User: The target is UPF0248 protein MMP0286 from Methanococcus maripaludis.

Target sequence: MLKELINKLLWHPDYNPEDYIINYLHRGAENDEKSVPLKNIVIEDSFLVFDETHIPFHRILEIVNTKTGEIIYKKR

Starting antibody Fv, numbered sequentially along each chain: VH: QLQLQESGPGLVKPSETLTLTCTVSGGSVSNEEDTWVWIRQPPGKGLEWIGHIYAGGFAEYNPSLKSRVTVSVDTSKNQFSLKLNSVAATDTALYYCARDYIDDDGKTEMIWGQGTLVTVSS VL: QSALTQPASVSGSPGQSITISCTGTSSDPERMNSISWYQQHPGKAPELMIYKVSERQSGVSDRFSGSKSGNTASLTISGLQAEDEADYYCSSYDSHERLVFGGGTKLTVL

Co-folded model of the target and the binder:
């Protein structure tokens, strides 16, 4: 589900990866949250990978369209 | 109640491989929110993180040990393991396994096993 | 050994308040926001007392409190009791979420 959504945003022609950010849980960051632009990541199994950092999918809190402000995924 | 128990040899000869296993009860090694951790403490000294493995199988290691260490998960036995190659006297320590848990709000728990002493000696 | 520096020992008398410091490097302020404190009695495994600088773990007495100022985190124990005599370790996560421990502080109750 989440993997399929992220792959759609990355590769489907109707979506522009530059329009999206992923907010994830990170201990030590302000409010324990950090952001990464969708265009900067790859997916390996159940992990987001960027800059040699591996973030497990369960730490993804939300995915936001930065142009519209729409939250297209939110963890509960 | 989630509990962790280390098992393995108490004595290992220099240059051999140390293998330790941590058995998890009252929980699953496959739980996505859990990170499974190995930490050691040389006698009379401080705590040293060895490495950890996420439920999804990605492991990270202390750079000073990375060339010699492997952490793995066996879901069928509900265990995770430490392998340390080419041991020396300086690897003598009390070895702990631990569960590092964080929820969506950043609430953290750390649960430790009892520890097992490994002596490296001829 | 560690990017987190603790005094080797501290001491206090029953009923006093004492503070144990944990100082990180000035170049990594995020490290200080994830400070945790562990208590280790002789022959026992460490136990998590405080996480996220100041959040007490369930079941931990409110005599234990955590704070930070700049690049130094502090564990304060008020109303010092004989059973508080133990080793105390701070820890944090680095930028790759790897766990790092301070060198430890031996607390003696006089």
């Amino acid at each position: 589900m989440l993997k399929e959504l992220i792959n759609k945003l990355l590769w489907h022609p109707d979506y522009n990866p530059e329009d999206y950010i992923i907010n994830y849980l990170h201990r030590g960051a302000e409010n324990d949250e950090k952001s990464v632009p969708l265009k900067n990541i790859v997916i390996e199994d159940s992990f987001l990978v960027f800059d040699e950092t591996h973030i497990p999918f369960h730490r993804i809190l939300e995915i936001v369209n930065t142009k519209t402000g729409e939250i297209i995924y939110k963890k509960r | 109640q989630l509990q962790l128990q280390e098992s393995g040899p108490g004595l290992v000869k220099p240059s051999e491989t140390l293998t330790l296993t941590c058995t998890v009860s009252g929980g699953s090694v496959s739980n996505e929110e859990d990170t499974w951790v190995w930490i050691r403490q040389p006698p009379g000294k401080g705590l040293e993180w060895i490495g950890h493995i996420y439920a999804g199988g990605f492991a990270e290691y202390n750079p000073s040990l990375k060339s010699r260490v492997t952490v793995s998960v066996d879901t069928s036995k509900n265990q995770f393991s430490l392998k340390l190659n080419s041991v020396a006297a300086t690897d003598t320590a009390l070895y702990y396994c631990a569960r590092d848990y964080i929820d969506d709000d950043g609430k953290t728990e750390m649960i430790w096993g009892q520890g097992t002493l490994v002596t490296v000696s001829s | 050994q560690s990017a987190l520096t603790q005094p080797a020992s501290v001491s206090g008398s029953p009923g006093q308040s004492i503070t144990i410091s944990c100082t990180g490097t000035s170049s990594d302020p995020e490290r200080m926001n994830s400070i945790s404190w562990y208590q280790q009695h002789p022959g026992k495994a460490p136990e998590l007392m405080i996480y996220k600088v100041s959040e007490r773990q369930s079941g931990v007495s409110d005599r234990f409190s955590g704070s930070k100022s700049g690049n130094t985190a502090s564990l304060t124990i008020s109303g010092l009791q004989a059973e508080d005599e133990a080793d105390y370790y701070c820890s944090s996560y680095d930028s790759h979420e790897r766990l790092v421990f301070g060198g430890g502080t031996k607390l003696t109750v006089l």

All structures and binding changes here are predicted, not measured.

The first round combines heavy I102Y with light M32F and H96L. Heavy Ile102 rests against target Leu25 and Arg27, light Met32 has no stable contact, and light His96 grazes target Asp51, Glu52 and Thr53. What's the binding verdict?

Advisor: Favorable: stronger predicted binding. This becomes the reference, the best design so far, on which new mutations are made. Heavy Tyr102 keeps the old contacts, adds target His26 and Arg59, and hydrogen-bonds to target Asp32 and the Arg27 backbone. Light Leu96 meets target Glu52, while light Phe32 stays unengaged. The larger ring at heavy 102 plausibly fills its site better, though the three effects can't be separated.

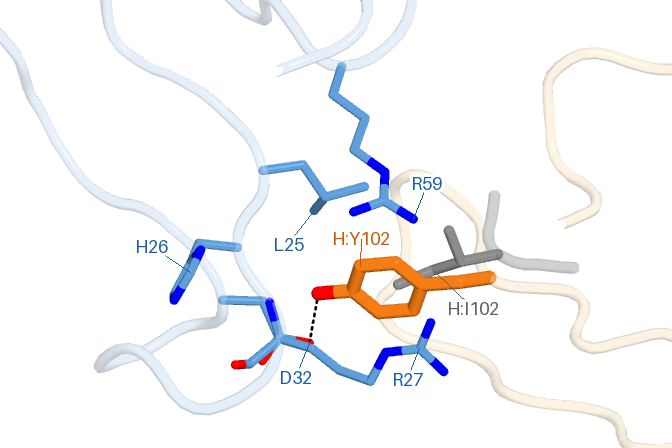
Heavy I102Y, with the old side chain gray, the new one orange, and target Leu25, His26, Arg27, Asp32 and Arg59 blue. Each close-up shows one of several predicted models, with close polar atoms joined by dashes; the description keeps to bonds found in a majority of the models.

User: How's binding affected by heavy Y102F, which removes the hydroxyl from that hydrogen-bonding tyrosine?

Advisor: It isn't, really, in the prediction, so the reference keeps tyrosine. Phenylalanine lies against target Leu25, Arg27 and Asp32 without either hydrogen bond, suggesting that the ring does much of the work.

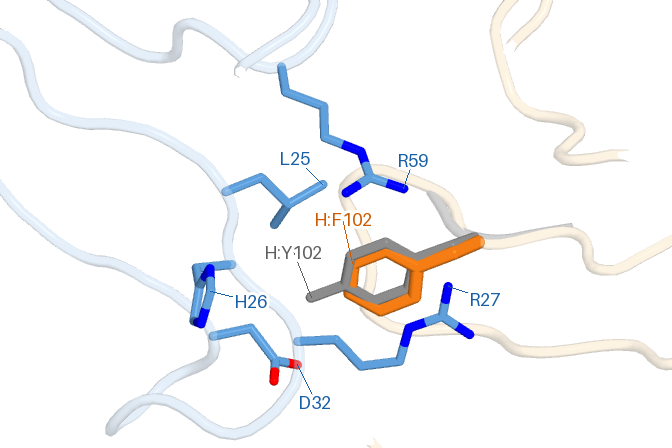
Heavy Y102F beside target Leu25, His26, Arg27, Asp32 and Arg59.

User: Heavy Asp34 has no lasting target contact. Does heavy D34Y together with Y102F improve binding, or is it a liability?

Advisor: It's a slight predicted liability and isn't kept. Heavy Tyr34 finds no partner, heavy Phe102 again lacks the hydrogen bonds, and heavy Asp104 loses its salt bridge to target Lys75. Since Y102F alone is neutral, D34Y may carry a small indirect cost.

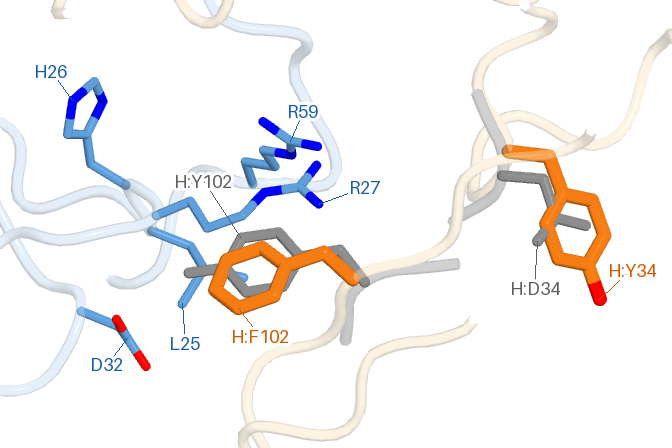
Heavy Y102F and D34Y, with target Leu25, His26, Arg27, Asp32 and Arg59.

User: Heavy Glu32 touches target His58 and bonds to it through the backbone, while light Leu96 sits against target Glu52. What's the verdict on heavy E32Y with light L96N?

Advisor: Unfavorable: weaker predicted binding. Heavy Tyr32 preserves both interactions and light Asn96 hydrogen-bonds to target Thr53, but heavy Tyr102 loses its bond to target Asp32. The new polar contact may not repay the lost leucine packing, although either mutation could be responsible.

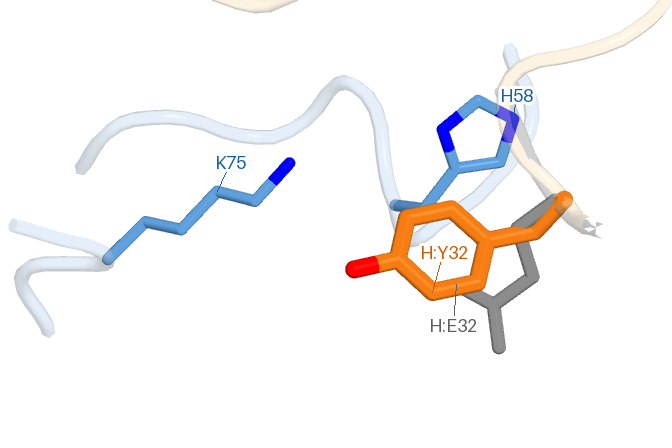
Heavy E32Y with target His58 and Lys75.

User: Heavy Thr108 only brushes target Arg27. How's binding affected by heavy T108E?

Advisor: Hardly at all, as modelled, and the reference stands. The glutamate forms a salt bridge with target Arg27, while heavy Tyr102 loses its bond to that residue's backbone. The arginine already pairs with heavy Asp100 and light Glu97, so a third acid may add little.

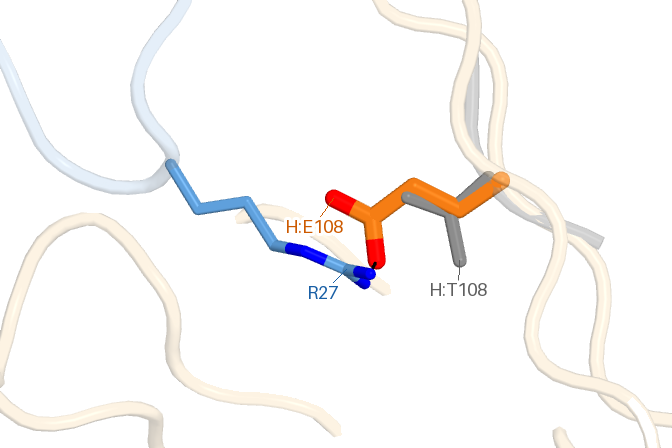
Heavy T108E beside target Arg27.

User: Heavy Asp104 lies against target Lys75 and forms a salt bridge with it. Does heavy D104P improve binding, or is it a liability?

Advisor: Neither; it's predicted to be neutral and isn't adopted. Proline gives up the charge pair but contacts target Lys75 and Arg76. Elsewhere, two hydrogen bonds to target His26 appear and one to target Arg27 disappears, so gains and losses may cancel.

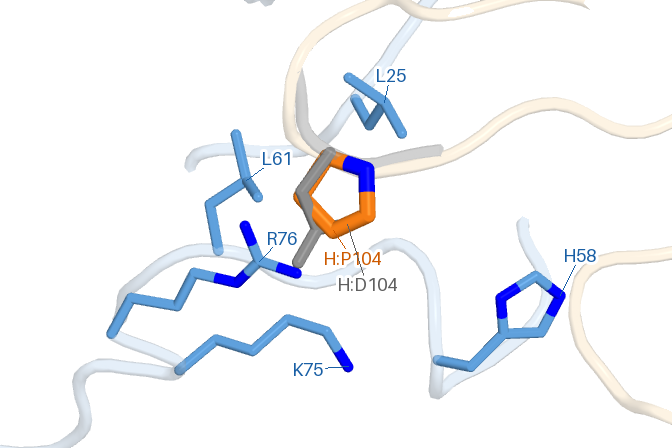
Heavy D104P with target Leu25, His58, Leu61, Lys75 and Arg76.

User: What's the binding verdict on light L96Y, replacing the leucine that meets target Glu52?

Advisor: Indifferent: no real change is predicted, and leucine stays. Tyrosine only skims target Asp51, Glu52 and Thr53, which suggests that close packing here isn't essential.

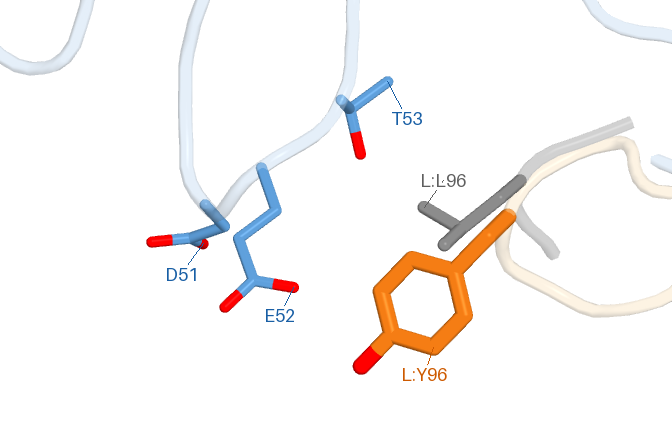
Light L96Y near target Asp51, Glu52 and Thr53.

User: How's binding affected by pairing heavy Y102F and D104P, at the residues bonded to target Arg27 and Asp32, and to target Lys75, respectively?

Advisor: Negatively, according to the prediction. Heavy Phe102 contacts target Leu25, Arg27 and Asp32, and heavy Pro104 contacts target Leu25 and Lys75, but their polar links are gone. Each mutation is neutral alone, so this loop, CDR-H3, may tolerate losing one polar anchor but not both.

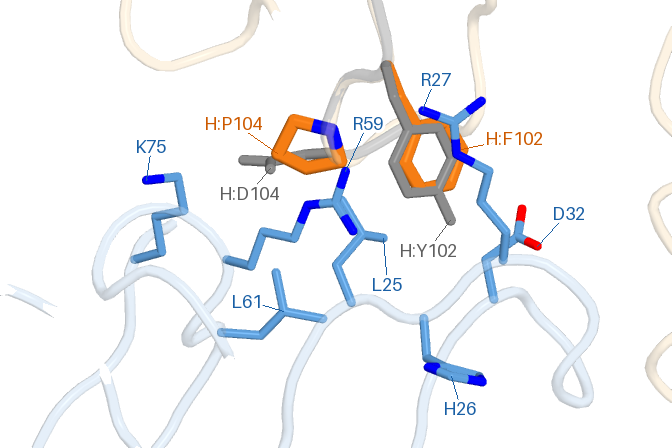
Heavy Y102F and D104P, with target residues including Leu25, Arg27, Asp32 and Lys75.

User: Heavy Glu32 holds target His58, and light Ser95 grazes target His26. Light Glu97 touches target His26, bonds to the Arg27 backbone, and salt-bridges Arg27 and Arg59. Does heavy E32S with light S95L and E97D help or hurt?

Advisor: Neither; computed binding is about the same, so the reference holds. Heavy Ser32 retains the His58 contacts, and light Asp97 keeps both salt bridges but not the other contacts. Light Leu95 merely brushes target His26 and Lys34. Preserving the heavy 32 backbone bond and the light 97 charge may be enough.

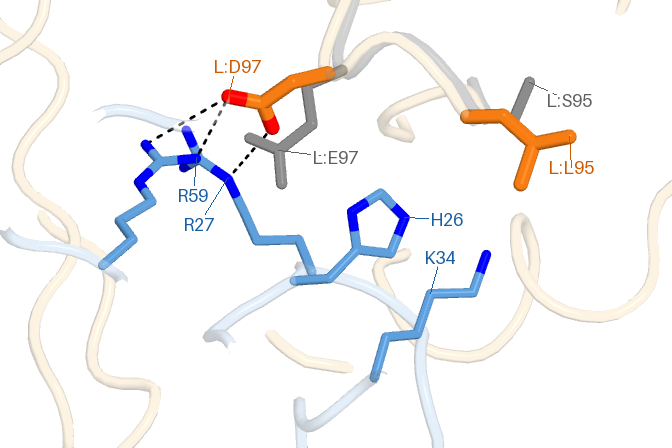
Light E97D and S95L with target His26, Arg27, Lys34 and Arg59.

User: Heavy Thr35 just reaches target Arg59, and light Leu99 has no stable contact. What's the verdict on heavy T35I with light L99Q?

Advisor: Mildly favorable: slightly stronger predicted binding, and both enter the reference. Heavy Ile35 grazes target Arg27 and Arg59, light Gln99 stays unengaged, and light Glu97 loses its contacts with target His26 and the Arg27 backbone. These contacts don't explain the gain.

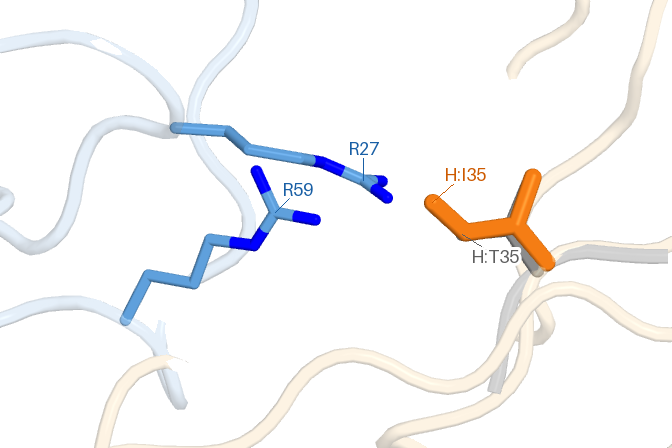
Heavy T35I near target Arg27 and Arg59.

User: Heavy Asp100 salt-bridges target Arg27, while light Asn33 rests on target Gly28 and bonds to its backbone. How's binding affected by heavy D100Q with light N33S?

Advisor: Very negatively, in the prediction. Heavy Gln100 offers the arginine only a hydrogen bond, and light Ser33 touches target Glu30 instead. New contacts form nearby, but the salt bridge to target Lys75 goes. Removing a charge beside target Arg27 is a plausible cause, though this round doesn't isolate it.

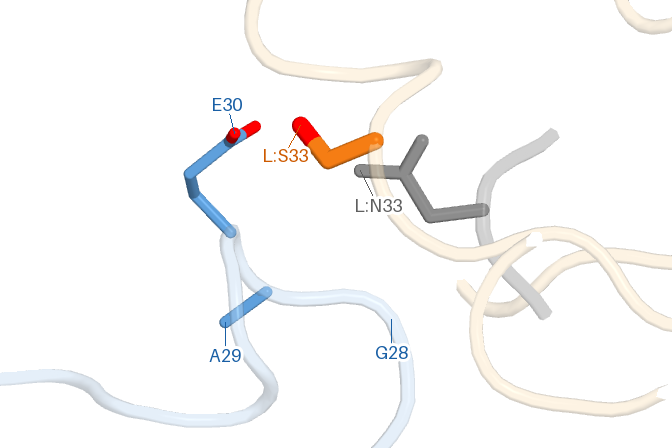
Light N33S beside target Gly28, Ala29 and Glu30.

User: Heavy Tyr54 lies against target Phe47 and Pro56, heavy Gly56 skims target Ser46 and Phe47, and heavy Tyr102 nestles against target Leu25 to Arg27 and Arg59. Do heavy Y54L, G56Y and Y102D improve binding, or are they a liability?

Advisor: They're a large predicted liability. No reliable binding arrangement emerges, so new contacts can't be described. Removing two interface rings and adding bulk at a glycine could each contribute.

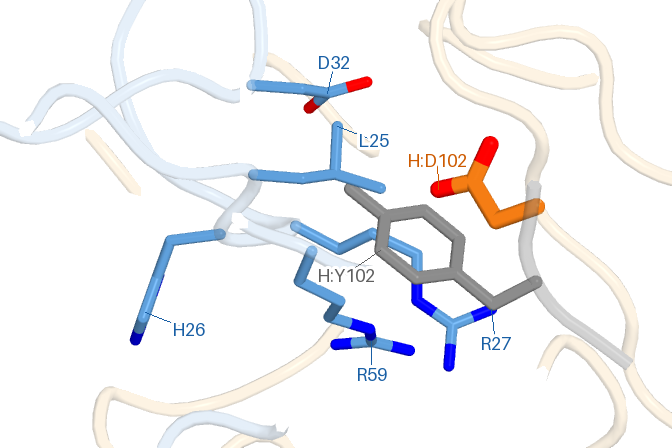
Heavy Y102D with target Leu25, His26, Arg27, Asp32 and Arg59.

User: What's the binding verdict on heavy I35G, where isoleucine lightly touches target Arg27 and Arg59?

Advisor: Strongly unfavorable: much weaker predicted binding. Glycine makes no stable contact, heavy Tyr54 leaves target Phe47 and Pro56 to bond with Arg59, and light Glu97 loses its salt bridge to target Arg27. A side chain at heavy 35 probably braces the surrounding binding site.

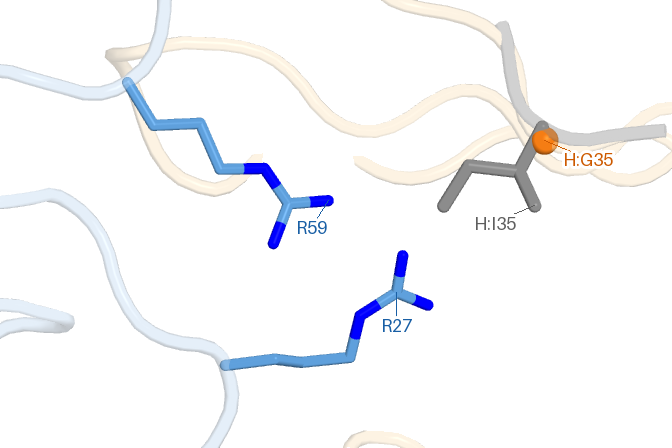
Heavy I35G near target Arg27 and Arg59.

User: Heavy Tyr54 contacts target Phe47 and Pro56, heavy Asp105 has no steady partner, and light Leu96 meets target Glu52. How's binding affected by heavy Y54F and D105S with light L96N?

Advisor: Negatively, as computed. Heavy Phe54 keeps the packing and light Asn96 bonds to the backbones of target Glu52 and His54, but light Tyr93 loses its hydrogen bond to target Arg27. L96N now appears in two weaker designs, which casts suspicion on it without proving it responsible.

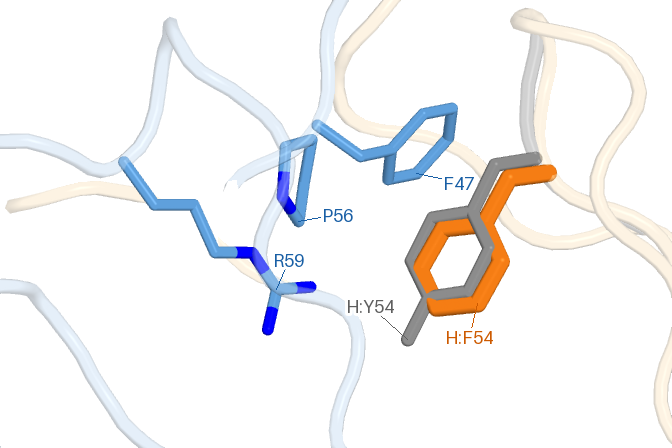
Heavy Y54F with target Phe47, Pro56 and Arg59.

User: Light Ile35 makes no lasting target contact. Does light I35L improve binding, or is it a liability?

Advisor: It improves predicted binding slightly and joins the reference. Leucine doesn't engage the target either, but heavy Tyr102 gains packing against target Asp32. A small adjustment within the antibody may seat that ring better.

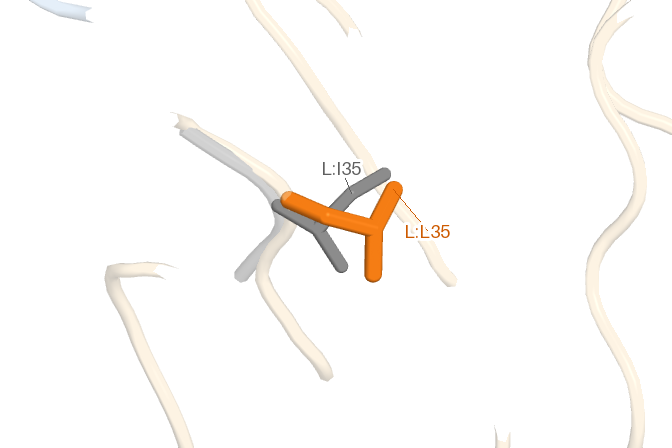
Light I35L, with no target residue close enough to draw.

User: Heavy Tyr102 now hydrogen-bonds to target Asp32 and the His26 and Arg27 backbones, while heavy Asp105 and light Pro29 lack stable contacts. What's the verdict on heavy Y102F and D105S with light P29K?

Advisor: Unfavorable: binding is expected to weaken. Heavy Phe102 touches target Leu25, Arg27 and Asp32 without those bonds, and the other two residues remain unengaged. The hydroxyl may matter more in this setting, or the accompanying mutations may unsettle their loops.

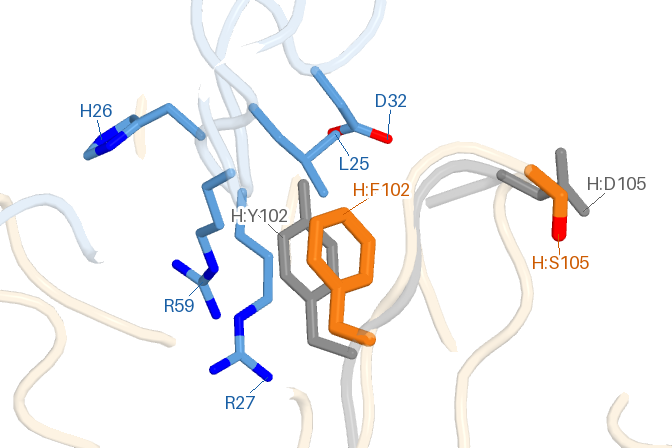
Heavy Y102F and D105S, with target Leu25, His26, Arg27, Asp32 and Arg59.

User: Heavy Glu32 holds target His58, and heavy Gly56 brushes target Ser46 and Phe47. How's binding affected by heavy E32K with G56W?

Advisor: Negatively, by a large predicted margin. Heavy Lys32 keeps the His58 contacts. Heavy Trp56 covers target Phe47, Pro56 and His58, but heavy Tyr54 and Phe58 both lose touch with Phe47. Tryptophan seems to displace established packing, although the charge reversal could also hurt.

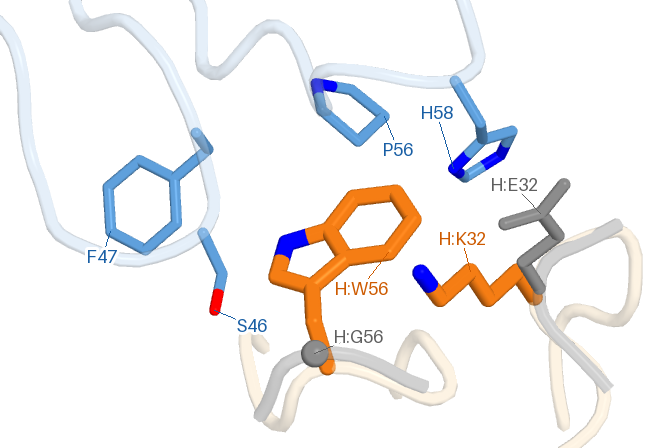
Heavy G56W and E32K with target Ser46, Phe47, Pro56 and His58.

User: Heavy Glu33 grazes target His58, heavy Tyr102 has its network around target Arg27, and light Pro29 has no steady partner. Do heavy E33S and Y102I with light P29G help or hurt?

Advisor: They're a large liability in the prediction. Heavy Ile102 reaches only target Leu25 and Arg27, with no hydrogen bonds. Heavy Ser33 still grazes target His58, and light Gly29 stays unengaged. This fits a need for the ring, though a loop loosened by glycine may contribute.

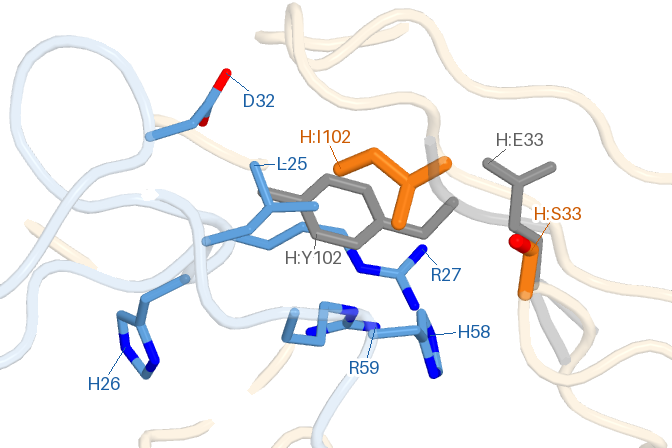
Heavy Y102I and E33S, with target residues including Leu25, Arg27, Asp32 and His58.

User: Heavy Asp100 pairs with target Arg27, and heavy Gly106 skims target Asp32. Light Glu30 bonds to target His26, touches Gly28 and salt-bridges Lys34. What's the verdict on heavy D100N and G106K with light E30H?

Advisor: Unfavorable: weaker modelled binding. Heavy Asn100 hydrogen-bonds to target Arg27, and light His30 contacts target His26, Gly28, Ala29 and Lys34, but both salt bridges vanish. Heavy Lys106 adds packing, bonds to target Asn31 and a salt bridge to target Glu33. These gains apparently can't offset losing two acids and some heavy Tyr102 contacts.

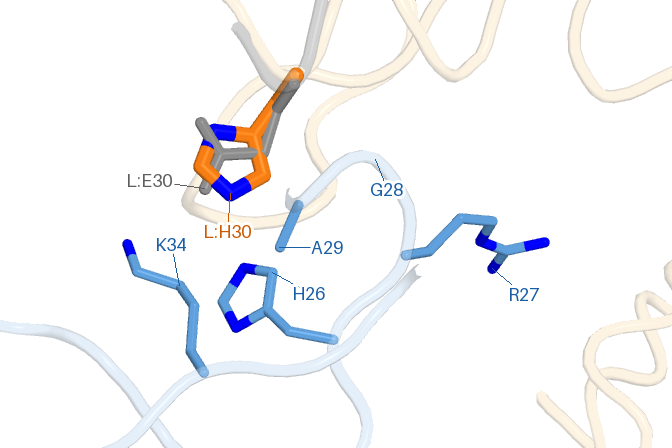
Light E30H with target His26, Arg27, Gly28, Ala29 and Lys34.

User: Which design is best overall?

Advisor: The reference from round fifteen, carrying heavy T35I and I102Y and light M32F, I35L, H96L and L99Q. It is predicted to bind far better than the start, with a confidently modelled interface.

Its sequence: VH: QLQLQESGPGLVKPSETLTLTCTVSGGSVSNEEDIWVWIRQPPGKGLEWIGHIYAGGFAEYNPSLKSRVTVSVDTSKNQFSLKLNSVAATDTALYYCARDYYDDDGKTEMIWGQGTLVTVSS VL: QSALTQPASVSGSPGQSITISCTGTSSDPERFNSLSWYQQHPGKAPELMIYKVSERQSGVSDRFSGSKSGNTASLTISGLQAEDEADYYCSSYDSLERQVFGGGTKLTVL

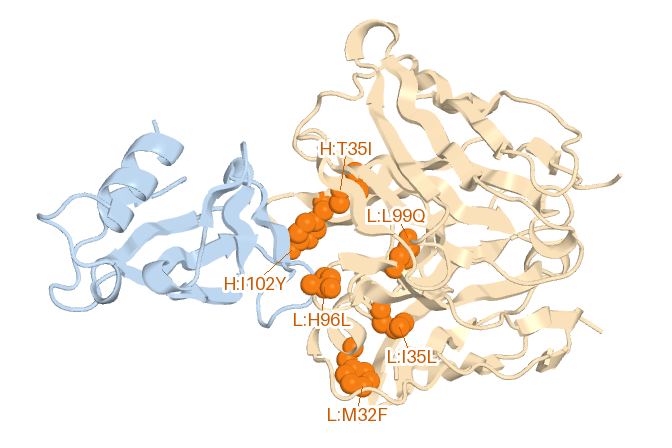
The final complex, with the target pale blue, the binder pale orange, and side chains that differ from the start as orange spheres.

User: What does this target want from a binder?

Advisor: The predictions favor surrounding target Arg27 with rings and acids. Heavy 102 suits an aromatic residue, preferably tyrosine, which also bonds to target Asp32 and nearby backbone. Light Tyr93 supplies another ring, while heavy Asp100 and either acid at light 97 supply the charge.

Around that center, light Asn33 holds target Gly28, and light Glu30, light Lys52 and heavy Asp104 pair with target Lys34, Asp32 and Lys75, respectively. Aromatic residues at heavy 54 and 58 cover target Phe47. Heavy 32 bonds to target His58 through the backbone with every side chain tried. Supporting positions seem to count too, with isoleucine favored at heavy 35 and leucine at light 35.

The clearest things to avoid are glycine at heavy 35 and removing the polar links of heavy 102 and 104 together. On the less certain evidence of combined mutations, the predictions also disfavor a neutral amide at heavy 100, a nonaromatic residue at heavy 102, bulky rings at heavy 56 and asparagine at light 96.